Nanobody against the Stenotrophomonas antidote protein: mutation notes

The target is an addiction module antidote protein from Stenotrophomonas; the sequence used here may be only one domain of it. Antidotes of this kind neutralise a toxin made by the same bacterium.

Target sequence: MSKLKTIPFDPADYLADDVAIATYLSEALAAGDAGHFQEALGTVARARGMGGVAEVSGLGRESLYKALRPGAHPRFDTVQRVLSALGVHLIVQAGKA

The site combines an N-terminal loop, running roughly from Leu4 to Phe9, with neighbouring helices that present Tyr14, Thr23, Tyr24 and Glu27. Much of it is hydrophobic or aromatic, but acidic residues such as Glu27, Asp33 and Glu39 lie in or beside it.

The binder is a nanobody, a single antibody domain that contacts its target mainly through three loops, CDR1 to CDR3. Residues are numbered sequentially along each chain, not by an antibody scheme.

Starting binder: QVQLQESGGGLVQAGGSLRLSCAGSGRISSFNAVAWFRQAPGKEREFVSSIYFRLGISVYRDSVKGRFTIARDNAANAVYLQMNSLKPEDTAVYYCAALNLRTLQAYWGQGTQVTVSS

This is the structural model for those sequences.
Amino acid sequence: MSKLKTIPFDPADYLADDVAIATYLSEALAAGDAGHFQEALGTVARARGMGGVAEVSGLGRESLYKALRPGAHPRFDTVQRVLSALGVHLIVQAGKA
Amino acid sequence: QVQLQESGGGLVQAGGSLRLSCAGSGRISSFNAVAWFRQAPGKEREFVSSIYFRLGISVYRDSVKGRFTIARDNAANAVYLQMNSLKPEDTAVYYCAALNLRTLQAYWGQGTQVTVSS
């Protein structure tokens, strides 16, 4: 009996619409690790197409790649531009937990 | 480490129902999500539905919305997919996967065949 290793999955099919993207990003943000959220943002942008995201966000392609590189610390206004280009928005809610 | 086992597949007439189960050997709730994918002969594997454990939100492929429902059963350490109003186009091997959404890696089950006859 052999143990199965993890296998990559393609986020493009998984993140096909705005609801799927918003849910994925919200789950990453809820994990409480800002690095995780920044990585998730990059994953979504690459799945949707970096060229298109750069055009809609008004960021140059080089600037977008730099912002979404693993380990990067993009400015919050850059994060908001990318989110807007992906068709989603951040909402702050009062915490109950 | 988790190993996944699908069950509940079979042959069913169009319009019928099946319930697939995805049971884990380790705690599946330690992952971000569990998803169902399917693959018909000669086609690429495609996303069907997912459930996100932290937020408790479910996502569905458009072609199955309103017909399929994903839910988890914490007591059984399982996720299941209720498939109603089945169509011949739903014929495929169905796989469950426990997803690490940060690394984009998954533990996959072995698959269960669903065949919908017209």

In the starting model, CDR2 lies on the helices through Tyr52, Arg54 and Leu55. CDR3 covers the loop and Tyr14 through Leu99, Leu101 and Leu104, while its Arg102 pairs with target Asp33 and Glu39. Structures and changes in binding alike are computed here; nothing has been measured. Each mutant is compared with the template, the best design so far.

1. As a result of p.Leu99Phe/p.Tyr107Thr, predicted affinity holds, and the template stays. Both residues are in CDR3. Leu99 packs against the target's Phe9 and Tyr14, and Phe99 does the same. Tyr107 rests on target Thr6, whereas Thr107 only grazes Leu4, Lys5 and Thr6. Framework Phe47 also loses its contact with target Tyr14. One hydrophobic side chain probably substitutes well for another at 99.

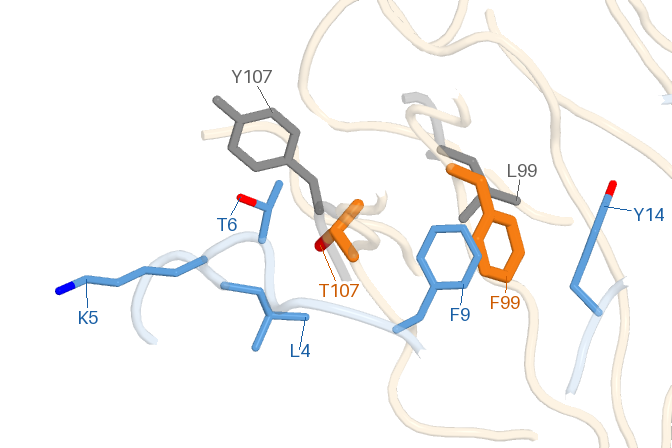
Close-up of p.Leu99Phe/p.Tyr107Thr, with the old side chains in gray, the new ones in orange and target residues, including Thr6, Phe9 and Tyr14, in blue. Throughout, dashed lines are the polar contacts of just the one model drawn; some don't hold up in repeat predictions, and the text doesn't count them.

2. The p.Ser50Gly/p.Leu99Lys mutant is expected to weaken binding, so the template is unchanged. Ser50, in CDR2, packs on target Tyr14; Leu99 sits against target Phe9 and Tyr14. The mutant has no reliably modelled pose, so its new contacts are unknown. Lysine's charge is probably a poor match for the two aromatic residues facing position 99, though the loss of Ser50's side chain could also contribute.

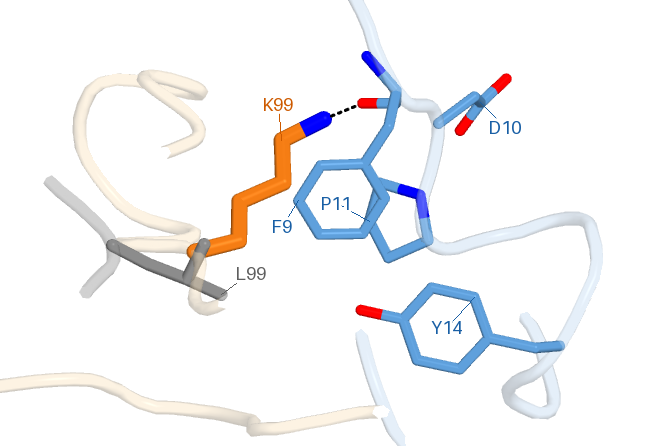
Close-up of p.Leu99Lys near target Phe9, Asp10, Pro11 and Tyr14.

3. With p.Leu101Phe/p.Arg102Lys/p.Gln105Glu, binding is predicted to come out weaker than for the template, which is kept. All three are CDR3 positions. Leu101 packs on target Phe9, Tyr14 and Tyr24, and its backbone hydrogen-bonds to Tyr24. Arg102 forms salt bridges with target Asp33 and Glu39, and Gln105 hydrogen-bonds to target Thr6. The mutant's pose is too uncertain to show which of these survive. Lysine keeps the positive charge at 102, so loss of charge there cannot be the explanation.

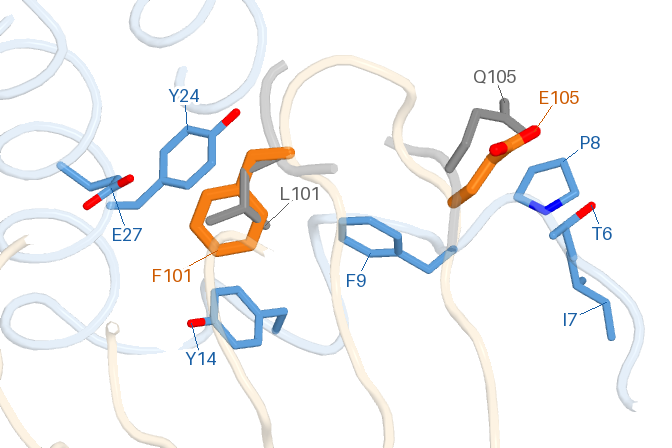
Close-up of p.Leu101Phe and p.Gln105Glu near target Thr6, Pro8, Phe9, Tyr14 and Tyr24.

4. Should p.Tyr52Trp/p.Gln105Glu be adopted, the target is predicted to be held more weakly; the template remains. Tyr52, in CDR2, hydrogen-bonds to target Tyr14 and also packs on Thr23, Tyr24 and Glu27. Gln105 contacts target Thr6 and Pro8. Again the modelled pose is unreliable. Tryptophan is aromatic but larger than tyrosine, and may not fit the same space. Gln105Glu has now appeared in two weaker mutants, each time with other changes.

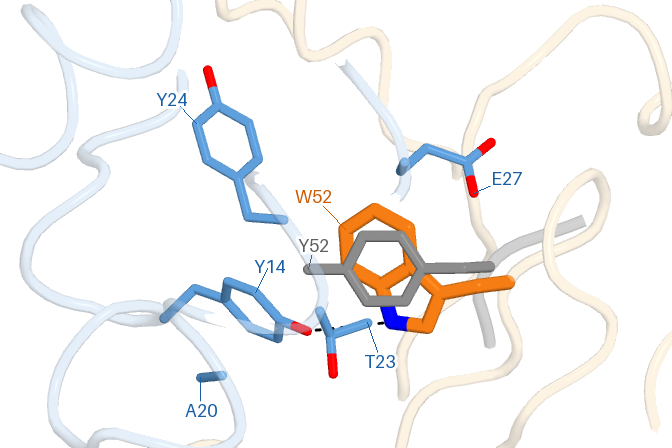
Close-up of p.Tyr52Trp near target Tyr14, Ala20, Thr23, Tyr24 and Glu27.

5. Next to the template, the p.Tyr52Phe/p.Leu104Val mutant is predicted to bind the target worse, and it is not carried forward. Phe52 retains the ring but lacks the hydroxyl that lets Tyr52 hydrogen-bond to target Tyr14. Leu104, in CDR3, packs on target Phe9, Pro11 and Thr43 and shares a backbone-to-backbone hydrogen bond with Phe9. No dependable pose shows what replaces these contacts. Valine, being smaller, may cover less of this hydrophobic area.

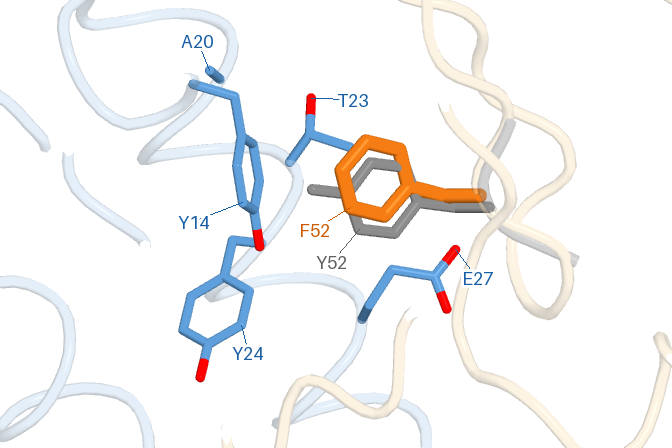
Close-up of p.Tyr52Phe near target Tyr14, Thr23, Tyr24 and Glu27.

6. As a result of p.Ala35Ser/p.Tyr52Phe/p.Tyr107Gln, predicted affinity holds; the template does not change. Ala35, in CDR1, only skims target Tyr14, and Ser35 has no lasting contact. Phe52 still packs on target Thr23 and Glu27 but gives up Tyr14 and Tyr24. Gln107 loses the packing that Tyr107 had on target Thr6. The ring retained at 52 may be enough in this setting, so Tyr52Phe need not be what weakened the previous mutant.

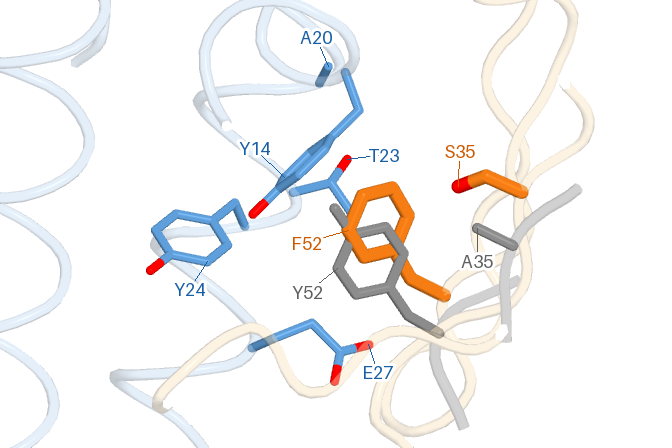
Close-up of p.Ala35Ser and p.Tyr52Phe near target Tyr14, Thr23, Tyr24 and Glu27.

7. The p.Asn32Ser/p.Ile57Thr/p.Leu101Glu mutant is expected to improve binding and becomes the new template. In CDR1, Asn32 lightly touches target Glu27 and His36; Ser32 touches only Glu27. In CDR2, Ile57 packs on target Thr23, while Thr57 merely brushes it. Glu101 exchanges Leu101's contacts with target Phe9 and Tyr14 for packing and a hydrogen bond with His36, and still packs on Tyr24. That new polar contact may help, but the losses elsewhere leave the gain only partly explained.

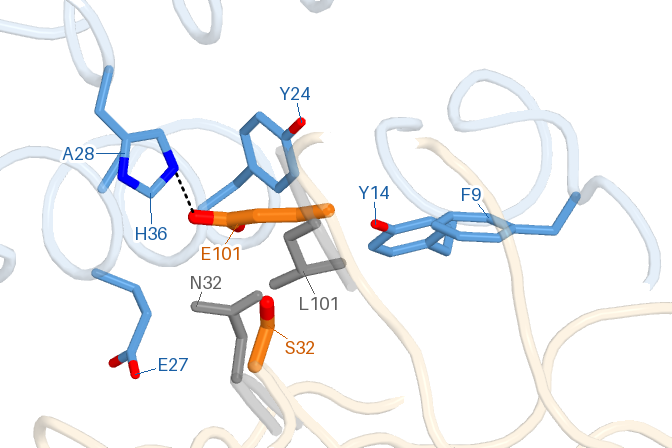
Close-up of p.Asn32Ser and p.Leu101Glu near target Phe9, Tyr14, Tyr24, Glu27 and His36.

8. With p.Tyr52Val/p.Arg102Lys/p.Gln105Phe, binding is predicted to come out far weaker than for the template, which stays in place. In this template Tyr52 packs on target Thr23, Tyr24 and Glu27, Arg102 pairs with Asp33 and Glu39, and Gln105 hydrogen-bonds to Thr6. The mutant cannot be placed with confidence. Valine is smaller and has no aromatic ring, which probably costs contact at 52. Arg102Lys is again among the changes, but its own share is unknown.

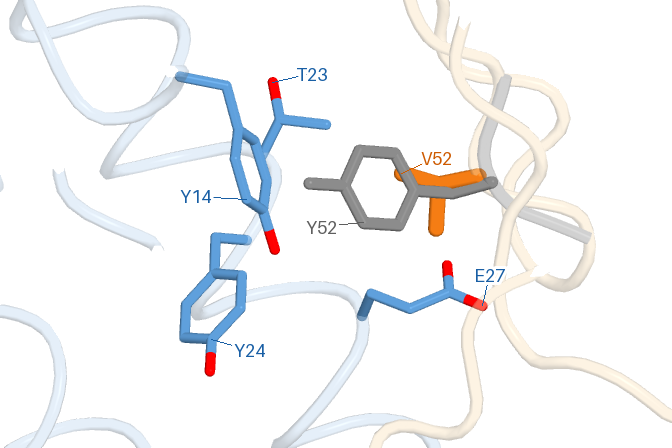
Close-up of p.Tyr52Val, laid onto the earlier design's pose, near target Tyr14, Thr23, Tyr24 and Glu27.

9. Should p.Phe53Met/p.Asn100Ala be adopted, the target is predicted to be held more tightly; this mutant is the new template. Phe53, in CDR2, only grazes target Glu27, and so does Met53. Asn100, in CDR3, lightly meets target Phe9, while Ala100 has no steady contact. The whole pose shifts: framework Phe37 now packs on target Phe9, and Arg45 packs on Ile7 and hydrogen-bonds through its side chain to the backbone of Pro8. The gain probably comes from this new arrangement more than from the two mutated side chains, which touch the target so little.

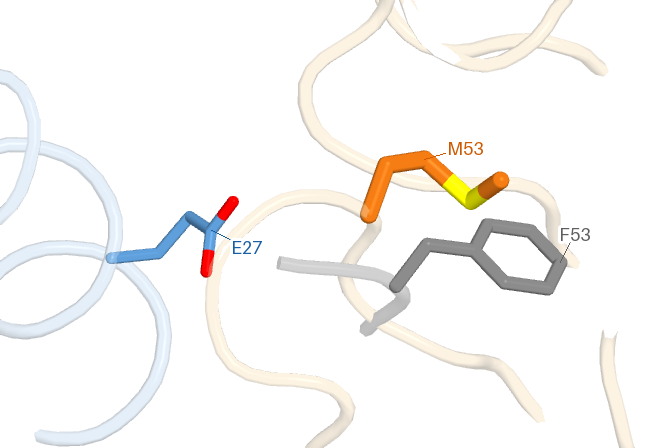
Close-up of p.Phe53Met near target Glu27.

10. Next to the template, the p.Tyr52Phe/p.Leu55Phe mutant is predicted to bind the target far worse and is dropped. Tyr52 hydrogen-bonds to target Tyr14 here. Its CDR2 neighbour Leu55 packs on target Ser26, Glu27 and Ala30, with a backbone hydrogen bond to Glu27. The mutant's own contacts cannot be read reliably. Tyr52Phe was tolerated in mutant 6, so the bulkier side chain at 55 is a reasonable suspect, although nothing isolates it.

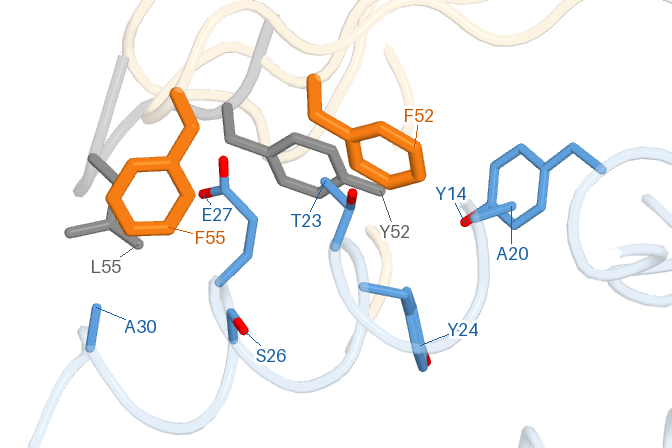
Close-up of p.Tyr52Phe and p.Leu55Phe near target Tyr14, Tyr24, Ser26, Glu27 and Ala30.

11. As a result of p.Glu101Leu/p.Leu104Phe, predicted affinity increases, and the template is replaced. Position 101 returns to its starting residue: Leu101 packs on target Phe9, Tyr14 and Tyr24 and gives up Glu101's bond to His36. Phe104 keeps Leu104's contacts with target Tyr14, Leu15, Tyr24 and Thr43, and adds Phe9 and Pro11. The pose shifts again, with framework Phe47 reaching target Asp13 while Arg45 lets go of Ile7 and Pro8. Greater hydrophobic coverage by the larger Phe104 is a likely contributor.

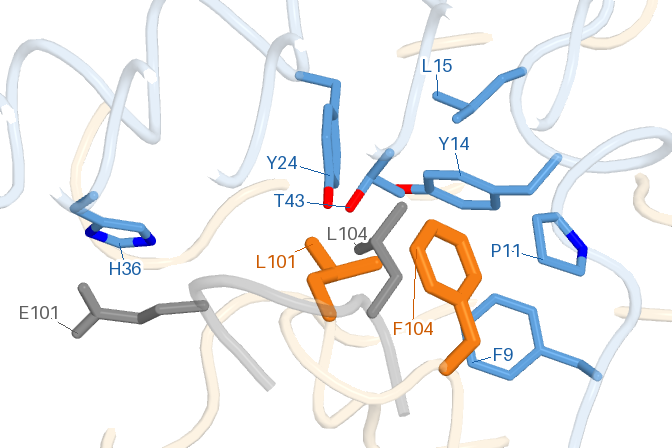
Close-up of p.Glu101Leu and p.Leu104Phe near target Phe9, Pro11, Tyr14, Leu15, Tyr24 and His36.

12. The p.Leu101Tyr/p.Phe104Tyr mutant is expected to weaken binding greatly, so the template stands. Leu101 and Phe104 both pack on target Phe9, Tyr14 and Tyr24, and Phe104 also covers Pro11, Leu15 and Thr43. No trustworthy pose is available for the mutant. Each tyrosine brings a polar hydroxyl to a largely hydrophobic area, which may be costly; the two positions cannot be separated.

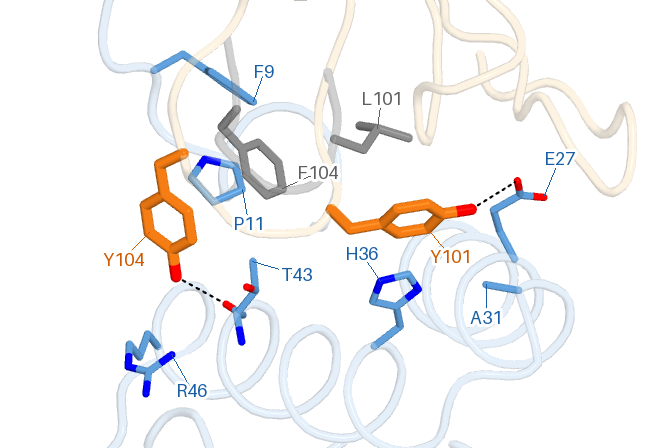
Close-up of p.Leu101Tyr and p.Phe104Tyr near target Phe9, Pro11, His36 and Thr43.

13. With p.Arg54Thr/p.Phe104Glu/p.Gln105Asp, binding is predicted to come out far weaker than for the template, which is retained. In CDR2, Arg54 forms a salt bridge with target Glu27; Thr54 hydrogen-bonds to it instead. Glu104 loses nearly all of Phe104's packing and only skims target Ile7, Pro8 and Phe9. Asp105 still packs on target Thr6 but loses the hydrogen bond and Pro8. A charged side chain at 104 probably suits these hydrophobic surroundings badly.

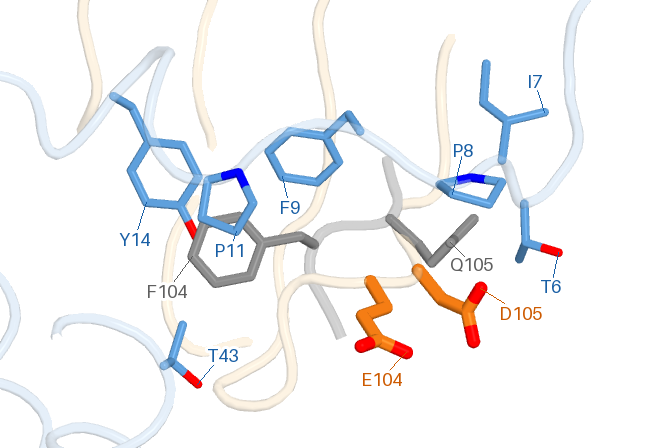
Close-up of p.Phe104Glu and p.Gln105Asp near target Thr6, Pro8, Phe9, Pro11 and Tyr14.

14. Should p.Arg54Tyr/p.Tyr107His be adopted, the target is predicted to be held more weakly; the template is unaltered. Tyr54 packs on target Ala30 and Ala31, and its backbone hydrogen-bonds to Glu27. His107 keeps Tyr107's contact with target Thr6 but loses Leu4 and Lys5. Leu55 gains contacts with target Ser26 and Glu27, yet these do not make up the difference. Tyrosine has no positive charge to replace the salt bridge between Arg54 and Glu27, a plausible part of the loss.

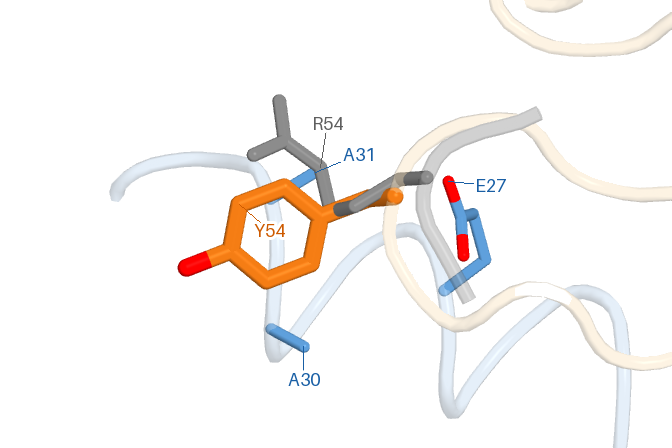
Close-up of p.Arg54Tyr near target Glu27, Ala30 and Ala31.

15. Next to the template, the p.Arg54Leu/p.Gln105Tyr mutant is predicted to bind the target worse, and the template is kept. Leu54 packs on target Glu27, Ala30 and Ala31, but its salt bridge to Glu27 is gone. Tyr105 packs on target Thr6, Ile7 and Pro8 without Gln105's hydrogen bond to Thr6. More packing at both positions does not rescue binding, perhaps because neutral leucine cannot replace arginine's charge.

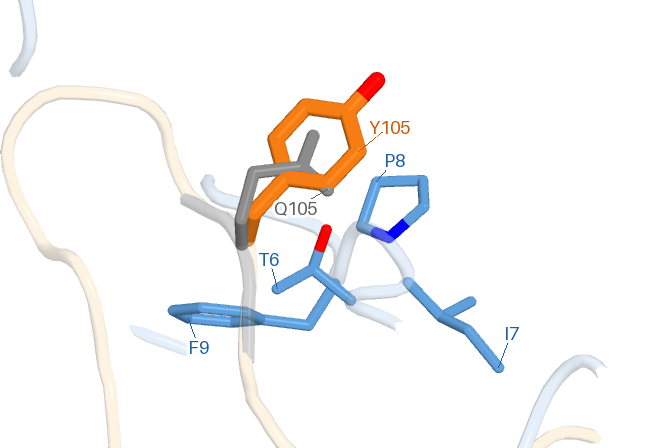
Close-up of p.Gln105Tyr near target Thr6, Ile7, Pro8 and Phe9.

16. As a result of p.Phe104Asn/p.Ala106Val, predicted affinity decreases sharply, and the template is not replaced. Phe104 is the broad hydrophobic contact described above. Ala106, also in CDR3, packs on target Phe9 and shares a backbone-to-backbone hydrogen bond with Ile7. The mutant has no dependable pose. Asparagine is smaller and polar, so it probably cannot replace Phe104's packing; what Val106 adds to the loss is unclear.

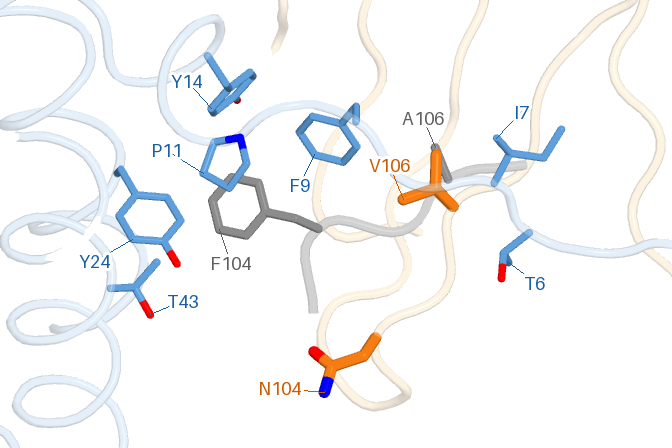
Close-up of p.Phe104Asn and p.Ala106Val, laid onto the earlier design's pose, near target Ile7, Phe9, Tyr14, Tyr24 and Thr43.

The best design overall is therefore the mutant from paragraph 11. It differs from the start by p.Asn32Ser/p.Phe53Met/p.Ile57Thr/p.Asn100Ala/p.Leu104Phe, and is predicted to bind far better than the starting nanobody.

Final binder: QVQLQESGGGLVQAGGSLRLSCAGSGRISSFSAVAWFRQAPGKEREFVSSIYMRLGTSVYRDSVKGRFTIARDNAANAVYLQMNSLKPEDTAVYYCAALALRTFQAYWGQGTQVTVSS

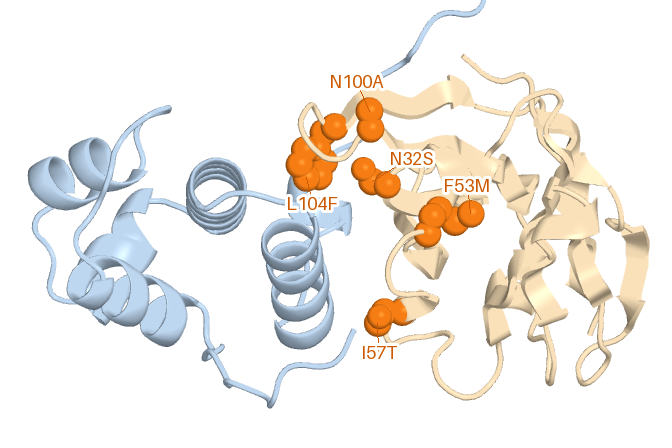
The whole final complex, with the target in pale blue, the binder in pale orange and the side chains that differ from the start as orange spheres.

What this target wants from a binder, as far as the predictions go, is a hydrophobic CDR3 centre. They favor a large, purely hydrophobic side chain at 104, ideally phenylalanine, over target Phe9, Pro11 and Tyr14; every mutant with valine, tyrosine, glutamate or asparagine there comes out weaker, always alongside other changes. Leucine or phenylalanine seems to serve at 99, and lysine is best avoided. Position 101 is less clear-cut: leucine is in the best design, but glutamate was part of an improvement.

At the edges, polarity and charge matter more. The predictions favor keeping Arg54 opposite target Glu27, Arg102 near Glu39, and Gln105 beside Thr6, since every mutant that changes one of them is weaker, though none changes it alone. In CDR2, an aromatic ring at 52 is the safer choice: phenylalanine is tolerated in one combination, while the mutants with tryptophan or valine lose. Leu55 is best left alone, on the evidence of a single double mutant. Position 107 looks more forgiving, as threonine and glutamine both appear in mutants that hold their affinity. Finally, 53 and 100 barely touch the target, yet changing them together came with a shifted pose and a predicted gain, so residues at the rim are worth testing too.